User: How can a binder grip a surface where hydrophobic and aromatic side chains lie among arginines and glutamates? That is the problem at this site on a DUF4124 domain-containing protein from Pseudomonadales.

Target: MRLWLSCLLLLSGLAVADIYRWVDANGQVHFGQRPTGAGAEQVEVKPQVVERDAATRERQARSARFYEARRQEQAQASAESAERQHTRAQKCNELRNALARMPEGRRYFRSEANGERSYYSDEELDAARRRLRDQLSEGCS

Starting nanobody: QLQLVESGGGLVQAGGSMRLSCAASRNIFIFDVGWHRQAPGKQRELVAKIFFDVTSYADSVKGRFTISRDNTKNTVYLQMNSLKVEDTAVYYCAAQPIGGSEFYWGQGTQVTVSS

The predicted pose of the binder on its target:
């Protein structure tokens, strides 16, 4: 029963009917489809079809070009903002992944010029972790 | 994947200066980055490395060469001063992540020091 009522209400709200103008007992002017005051007058609602002269057409064309240019500017600004957000997100993911590869309590090595390996010092790893955390705090909160 | 492109090489007189650039396709900050060189008939050798705030140099270039990084340009530099004929080589940029097995190499840039 509730679903049927909702469907009926939606359909009945699409009807187009005449609009009336009337004055109520308090002197207030009303417009509506169901006049309730004496002397209600039907209001003719027509789309205005007026043949425009060349000057009117030109002003409307200039206005249209102006608002189109405004929309293009806004679209470009939005696209640039989205690109900056994407680049920032990519950088932040790289920083998080780099930090995640350096858990404390493990040793890491690097390759040396002669093909030998050496361990990173604790000081090097601590500095690296601090710099990554600082970058994340500054730009990736 | 990381792509590296070296630039800035060329011909220079002995005692002169030159700066090499290594441009990276993504955030170079998170890599251990090194400059290597290979002179004709010699094995490739590490010249300088940079890892965050820590730098190191081969003894043959200490005091003459400086490695640095610009994170806003994703670029690592090698400033070479007081150049000698024995510095003549192809210079390569190389990068590796900590804990990864990937080594990324550029194609190299020729440095020629004339007497």
């Amino acid at each position: 029963m509730r679903l049927w009522l909702s469907c009926l209400l939606l359909l009945s709200g699409l009807a187009v009917a005449d609009i009336y103008r009337w004055v109520d007992a308090n002197g207030q002017v009303h417009f509506g489809q169901r006049p309730t005051g004496a002397g209600a007058e039907q209001v003719e609602v027509k789309p205005q079809v007026v043949e425009r002269d060349a000057a009117t057409r030109e002003r409307q064309a200039r206005s249209a070009r102006f608002y189109e240019a405004r929309r293009q500017e806004q679209a470009q600004a939005s696209a640039e903002s989205a690109e900056r957000q994407h680049t920032r997100a990519q950088k932040c993911n790289e920083l998080r992944n780099a930090l995640a590869r350096m858990p404390e309590g493990r040793r890491y090595f690097r390759s040396e010029a002669n093909g030998e390996r050496s361990y990173y010092s604790d000081e090097e790893l601590d500095a690296a972790r601090r710099r990554l955390r600082d970058q994340l705090s500054e730009g990736c909160s | 994947q990381l792509q590296l492109v070296e630039s800035g090489g060329g011909l220079v007189q002995a005692g002169g200066s030159m700066r090499l650039s290594c441009a990276a396709s993504r955030n170079i900050f998170i890599f251990d980055v090194g400059w290597h060189r290979q002179a004709p008939g010699k094995q490739r050798e590490l010249v300088a490395k940079i890892f965050f705030d820590v730098t190191s140099y081969a003894d043959s270039v200490k005091g003459r060469f400086t490695i640095s990084r610009d994170n806003t340009k994703n670029t690592v530099y090698l400033q070479m001063n007081s150049l000698k004929v024995e510095d003549t080589a192809v210079y390569y940029c190389a990068a590796q992540p900590i804990g990864g097995s990937e080594f990324y190499w550029g194609q190299g840039t020729q440095v020629t020091v004339s007497s």

Expert: It has to cover nonpolar surface without burying charges that lack partners. Every structure and outcome here is a computed estimate, plausible but unmeasured. Numbering is sequential along each chain, not by an antibody scheme.

User: Binder Phe103, in CDR3, rests against target Ser111. Is predicted binding stronger or weaker with F103Y?

Expert: Neither; about equal. Tyrosine adds a hydrogen bond to the Ser111 backbone, perhaps only replacing one to water. The reference, meaning the best design so far, remains the starting nanobody.

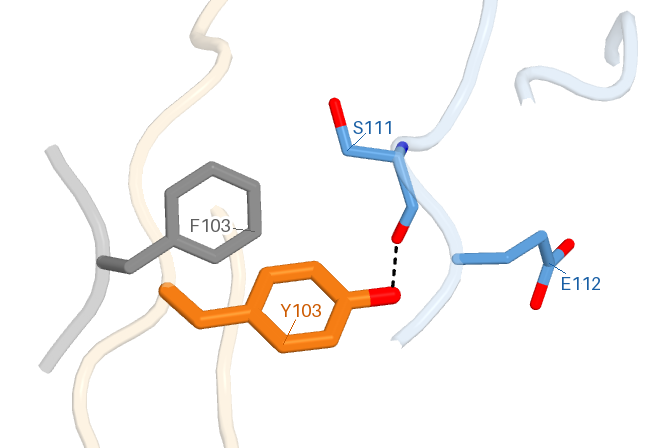
F103Y beside target Ser111 and Glu112, with the old side chain gray, the new one orange and target residues blue. Dashes in these pictures mark polar contacts in a single prediction; the text goes by what most predictions agree on, which may be fewer bonds.

User: Binder Phe52, in CDR2, contacts target Ala128, Arg131 and Leu132, while Gln96, in CDR3, grazes target Arg110 and Ser111. Is F52I+Q96H an improvement or a regression?

Expert: A predicted regression. His96 meets Arg110, but Ile52 misses Leu132, and binder Ile98 loses its backbone hydrogen bond to target Arg101. This mutant alone cannot separate the two mutations.

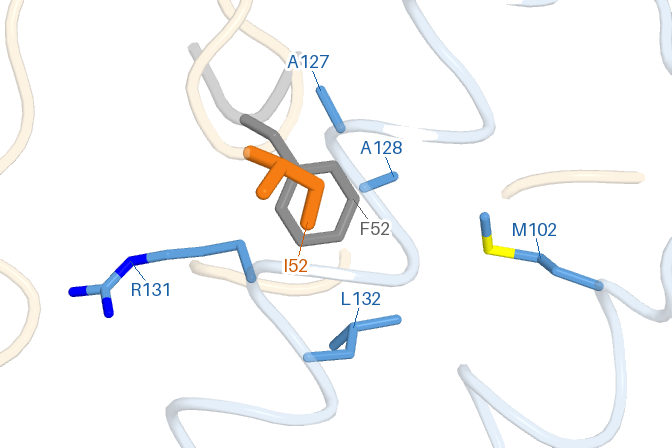
F52I near target Ala128, Arg131 and Leu132.

User: How does F51Y+F103N look? Phe51, in CDR2, lies against target Tyr120 and Ala128, and binder Phe103 against target Ser111.

Expert: Poor; predicted binding deteriorates. No reliable pose emerges, so contacts cannot explain why.

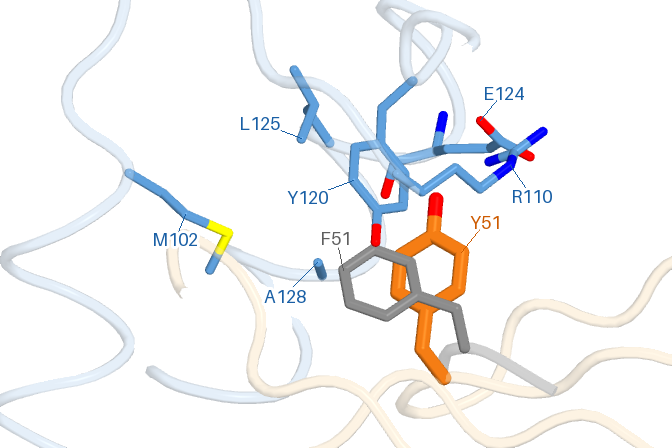
F51Y near target Tyr120, Glu124 and Ala128.

User: Asp53, in CDR2, leans on target Arg131 and forms a salt bridge with it. Is D53F predicted to improve on the reference?

Expert: No, a large step backward. The pose is uncertain, but a bulky nonpolar ring may suit this charged spot badly.

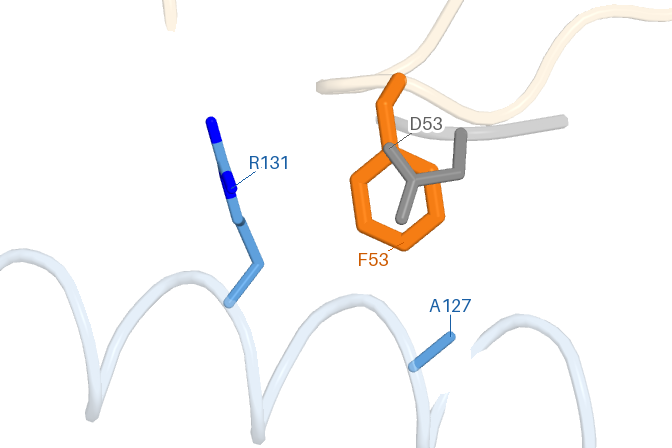
D53F near target Ala127 and Arg131.

User: Asp32, in CDR1, pairs with target Arg110 and both touches and hydrogen-bonds to target Tyr120. D32W+F52W replaces it along with binder Phe52, which sits on the target's Ala128 helix. Stronger or weaker?

Expert: Weaker, as modelled. Trp32 touches Tyr120 but makes neither polar bond, and Trp52 trades the old contacts for target Gln135. Binder Phe29 loses Gln135, and binder Phe51 loses Tyr120. Together, the larger rings may push the nanobody out of position.

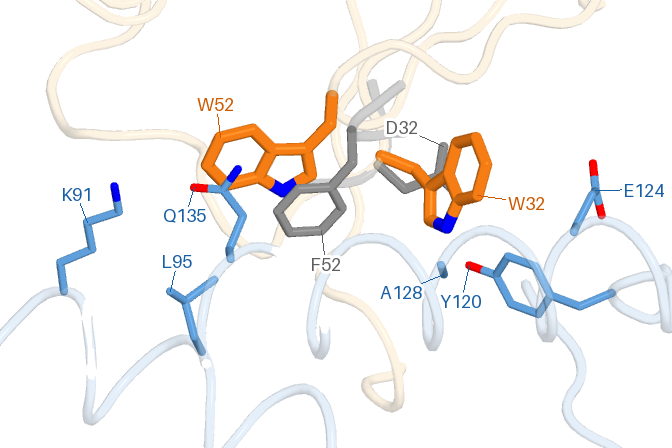
D32W+F52W near target Tyr120 and Gln135, with the old binder laid onto the new pose.

User: D53W puts tryptophan where the binder pairs with target Arg131. Improvement or regression?

Expert: A large predicted regression, with no dependable pose. As with phenylalanine, nonpolar bulk may be the trouble.

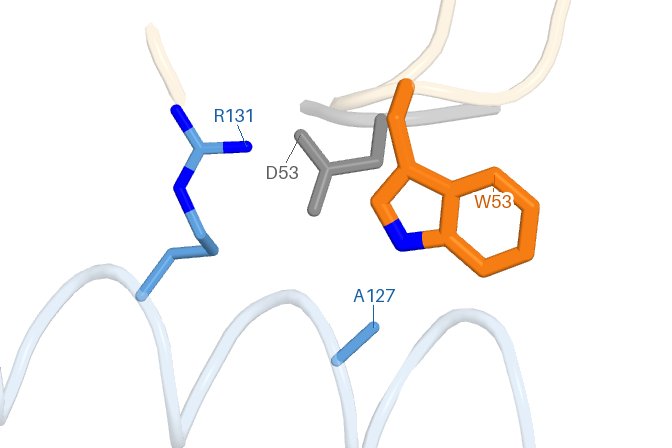
D53W beside target Ala127 and Arg131.

User: How does D32P look, replacing the aspartate that bonds to target Arg110 and Tyr120?

Expert: Poor; computed binding declines, and the placement is unclear. Proline cannot make those side-chain bonds and might also distort CDR1.

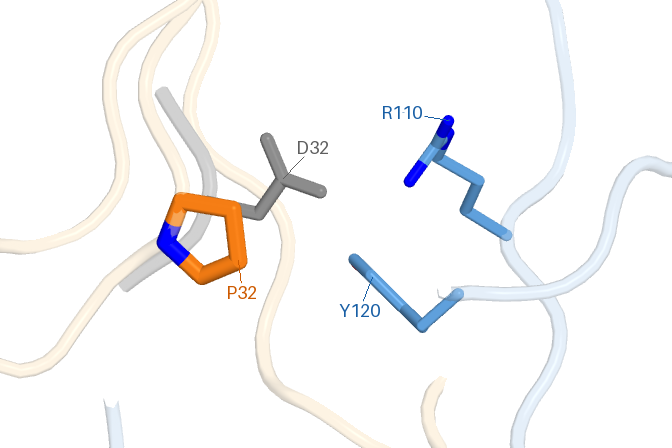
D32P near target Arg110 and Tyr120.

User: Is F51Y alone, changing the ring against target Tyr120 and Ala128, expected to beat the reference?

Expert: No, a step backward. No pose is trustworthy, but one added hydroxyl is enough to hurt, possibly because it lacks room or a polar partner.

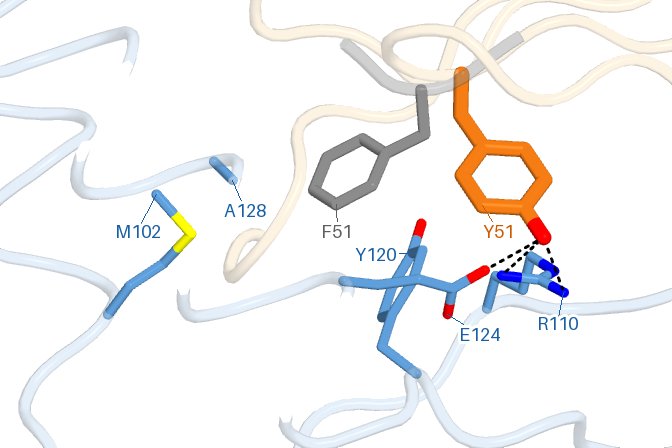
F51Y among target Arg110, Tyr120 and Ala128.

User: Phe29, in CDR1, nestles among target Leu95, Arg131, Leu132 and Gln135. F29W+F51P changes it and the binder's ring on target Tyr120 and Ala128. Stronger or weaker?

Expert: Weaker in the prediction, with no settled pose. Enlarging one ring, removing the other, or both could spoil the fit.

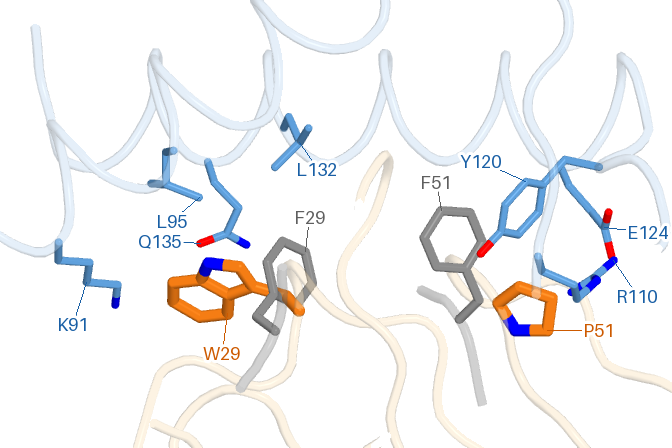
F29W+F51P near target Leu95, Tyr120 and Leu132.

User: Is Q96H alone, at the glutamine that skims target Arg110 and Ser111, an improvement or a regression?

Expert: Neither; it is predicted to perform on par and is not kept. His96 only brushes target Phe109 and Tyr120, suggesting a peripheral position. Binder Ile30 gains target Glu94, while binder Phe29 loses target Leu132. This makes F52I the likelier cause of the decline with F52I+Q96H.

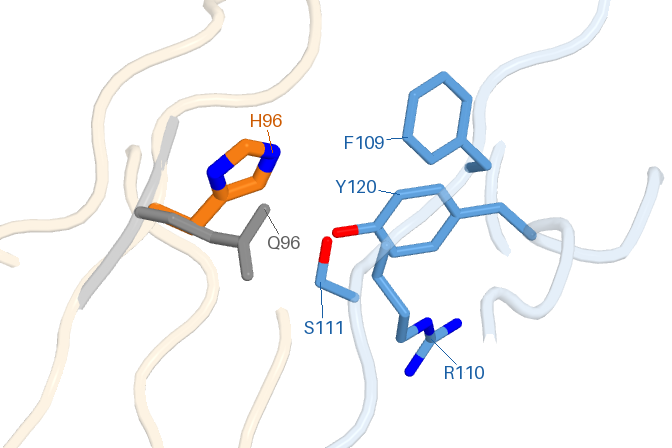
Q96H near target Phe109, Arg110, Ser111 and Tyr120.

User: How does F52L look, exchanging the ring on target Ala128, Arg131 and Leu132 for leucine?

Expert: Poor; modelled binding worsens. The pose is unresolved, but hydrophobicity alone seems insufficient here.

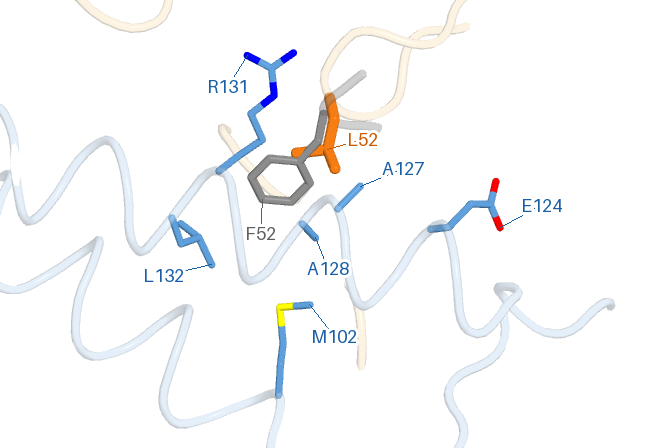
F52L beside target Ala128, Arg131 and Leu132.

User: Asn27, in CDR1, scarcely reaches target Lys91, Glu94 and Leu95. Is N27K+F52M, which also replaces that same ring, a predicted improvement?

Expert: No, a step backward, without a credible pose. Flexible methionine may be a poor substitute for the ring, though the lysine could also contribute.

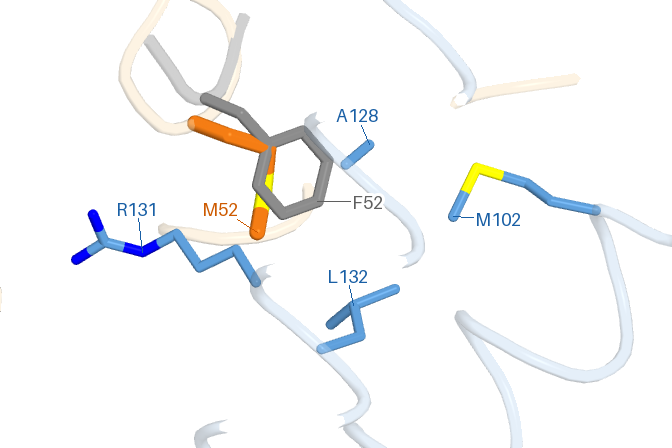
F52M near target Ala128, Arg131 and Leu132.

User: F52V puts a small, branched side chain in place of that ring on the target helix. Stronger or weaker?

Expert: Weaker, by prediction. Val52 keeps target Ala128 and Arg131 but, like isoleucine, misses Leu132. Binder Lys49 gains a salt bridge to target Glu112, while binder Phe29 and Asp53 no longer press against target Leu95 and Arg131, respectively. Phenylalanine's particular length and flat shape probably matter.

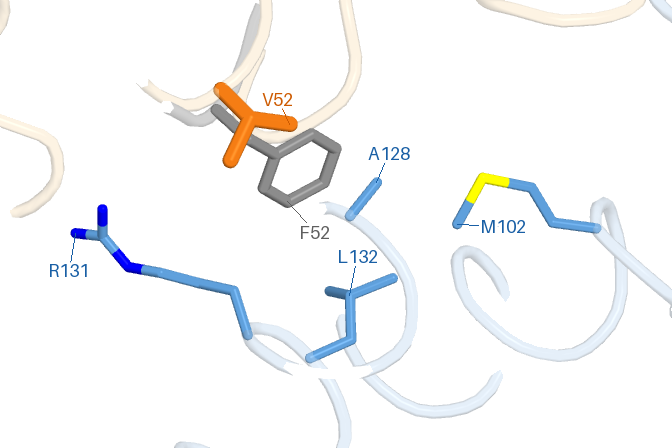
F52V facing target Ala128, Arg131 and Leu132.

User: With D53I, isoleucine replaces the salt-bridge partner of target Arg131. Improvement or regression?

Expert: A severe predicted regression, with no clear pose. The apparent intolerance of nonpolar bulk here extends beyond aromatic rings.

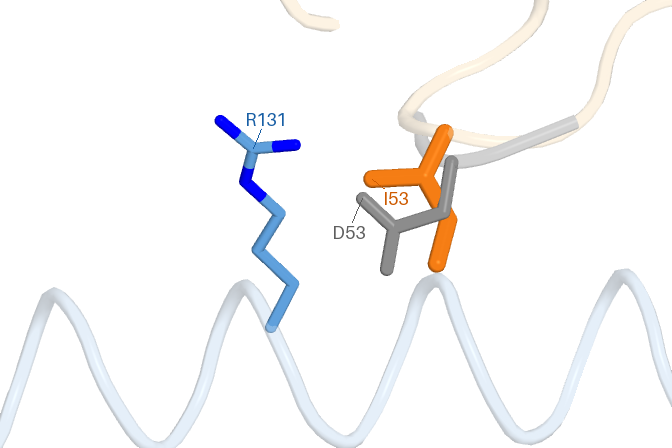
D53I beside target Arg131.

User: Gly99, in CDR3, makes no lasting contact with the target. How does G99F look?

Expert: Promising: predicted binding improves, and this mutant becomes the reference. Phe99 settles against target Arg101, Met102, Tyr108 and Tyr120, probably covering a largely nonpolar patch that glycine leaves open. Binder Ile30 shifts from target Ala98 to Glu94, and binder Asp53 gains a salt bridge to target Arg130. The gains apparently outweigh the hydrogen bonds lost between binder Asp32 and Tyr120 and between binder Ile98 and Arg101.

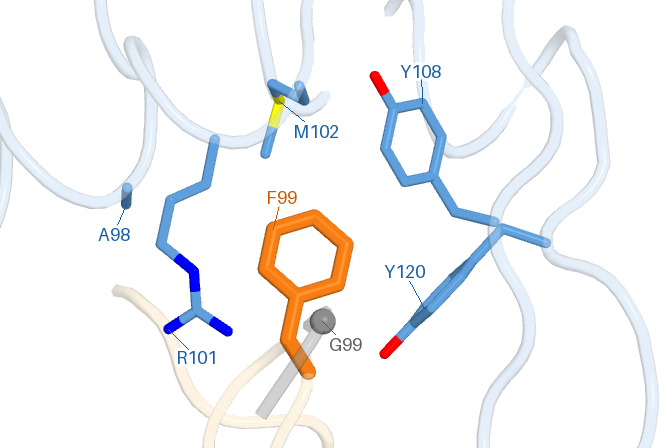
G99F among target Arg101, Met102, Tyr108 and Tyr120.

User: Binder Asp32 still pairs with target Arg110, while binder Asp53 now pairs with target Arg130 and touches Arg131. Is D32E+D53G predicted to improve on this reference?

Expert: Yes, an improvement, and both mutations join G99F in the reference. Glu32 keeps the Arg110 salt bridge, despite approaching the like charge of target Glu124. Gly53 hardly meets Arg131, but binder Phe52 gains a backbone hydrogen bond to that arginine and a contact with target Ala127. Glycine may let CDR2 sit closer, though neither mutation is isolated. A salt bridge from position 53 appears dispensable in this setting.

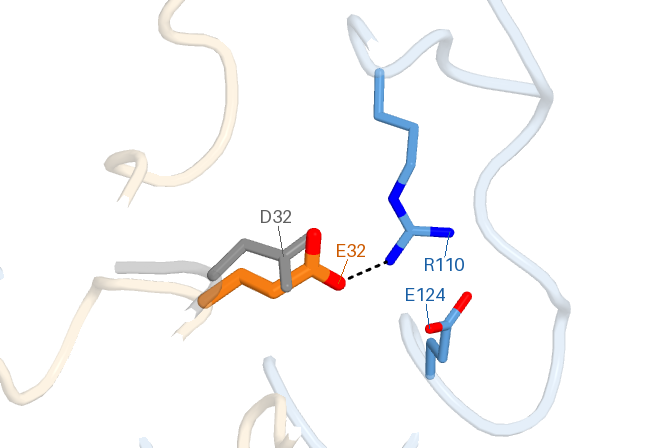
D32E near target Arg110 and Glu124.

User: Ile30, in CDR1, touches target Glu94. Binder Phe99 covers its patch and now has a backbone hydrogen bond to target Tyr120. Is I30L+F99L stronger or weaker?

Expert: Far weaker, as computed. Leu30 touches target Glu94 and Ala98. Leu99 contacts target Arg101, Tyr108 and Tyr120, with backbone hydrogen bonds to Arg101 and Tyr120, but misses Met102. The salt bridge from binder Arg26 to Glu94 disappears, as do binder Phe29's contact with target Leu132 and binder Phe52's hydrogen bond to target Arg131. The pair seems to loosen the wider interface.

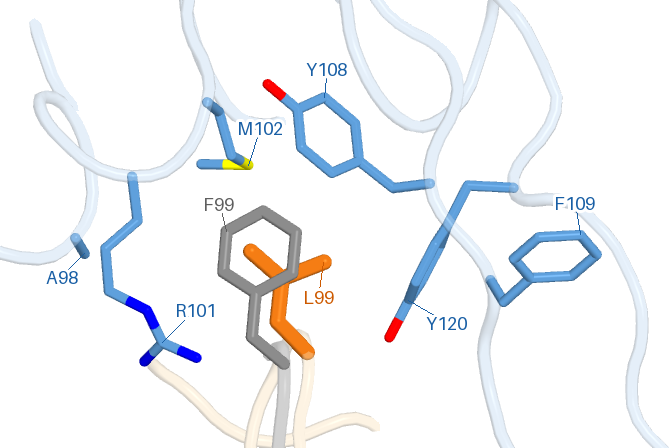
F99L near target Arg101, Met102, Tyr108 and Tyr120.

User: I30L+F99G changes the same contact with target Glu94 and removes the side chain from that patch. Improvement or regression?

Expert: A large predicted regression, with no reliable pose. Undoing G99F plausibly contributes, but both of these mutants carry I30L, whose own effect is unknown.

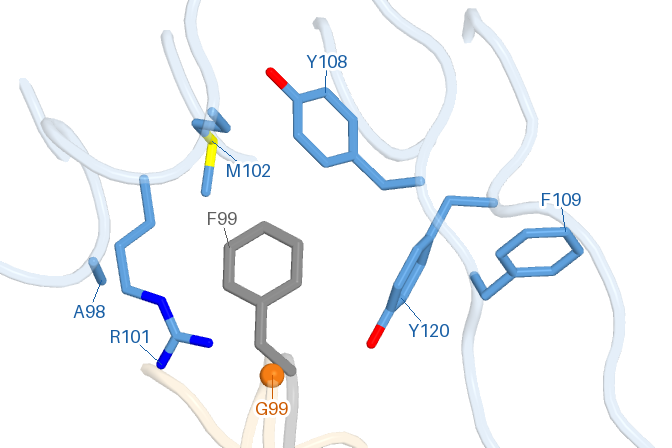
F99G near target Met102, Tyr108 and Tyr120, with the mutant laid onto the earlier design's pose.

User: Which design is best overall, and what does this target want from a binder?

Expert: The best is D32E+D53G+G99F, predicted to bind far better than the start, with a confidently modelled interface.

Final nanobody: QLQLVESGGGLVQAGGSMRLSCAASRNIFIFEVGWHRQAPGKQRELVAKIFFGVTSYADSVKGRFTISRDNTKNTVYLQMNSLKVEDTAVYYCAAQPIFGSEFYWGQGTQVTVSS

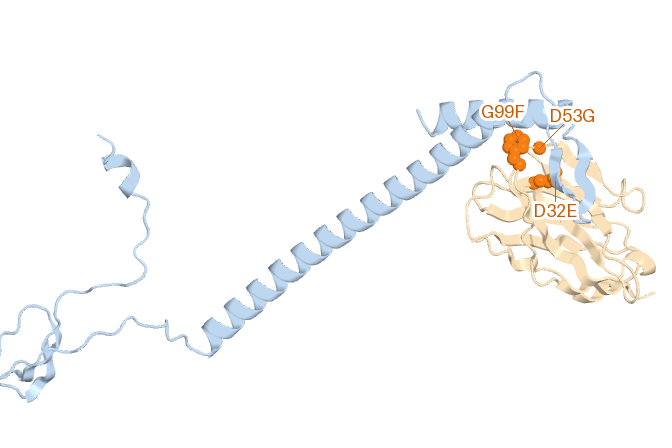
The whole final complex, with the target pale blue, the binder pale orange and the side chains changed by D32E+D53G+G99F as orange spheres.

The predictions favor an interface carried by phenylalanines. Binder Phe99 covers target Arg101, Met102, Tyr108 and Tyr120, and is the only gain traced to a single mutation. Binder Phe51 spans target Tyr120, Glu124 and Ala128, binder Phe52 lies along the target helix from Ala127 to Leu132, and binder Phe29 links target Leu95 with that helix.

Around these rings, the favored design pairs binder Arg26 with target Glu94 and an acidic residue at binder position 32 with target Arg110. Glutamate there is favored together with glycine at 53.

The predictions argue most strongly against bulky hydrophobic residues at binder position 53 and against replacing Ile30 and Phe99 together. They also disfavor tyrosine at 51, aliphatic side chains at 52 and proline at 32, and no mutant with an added tryptophan fares well. Extra bulk appears to pay where a nonpolar patch lies ready to receive it.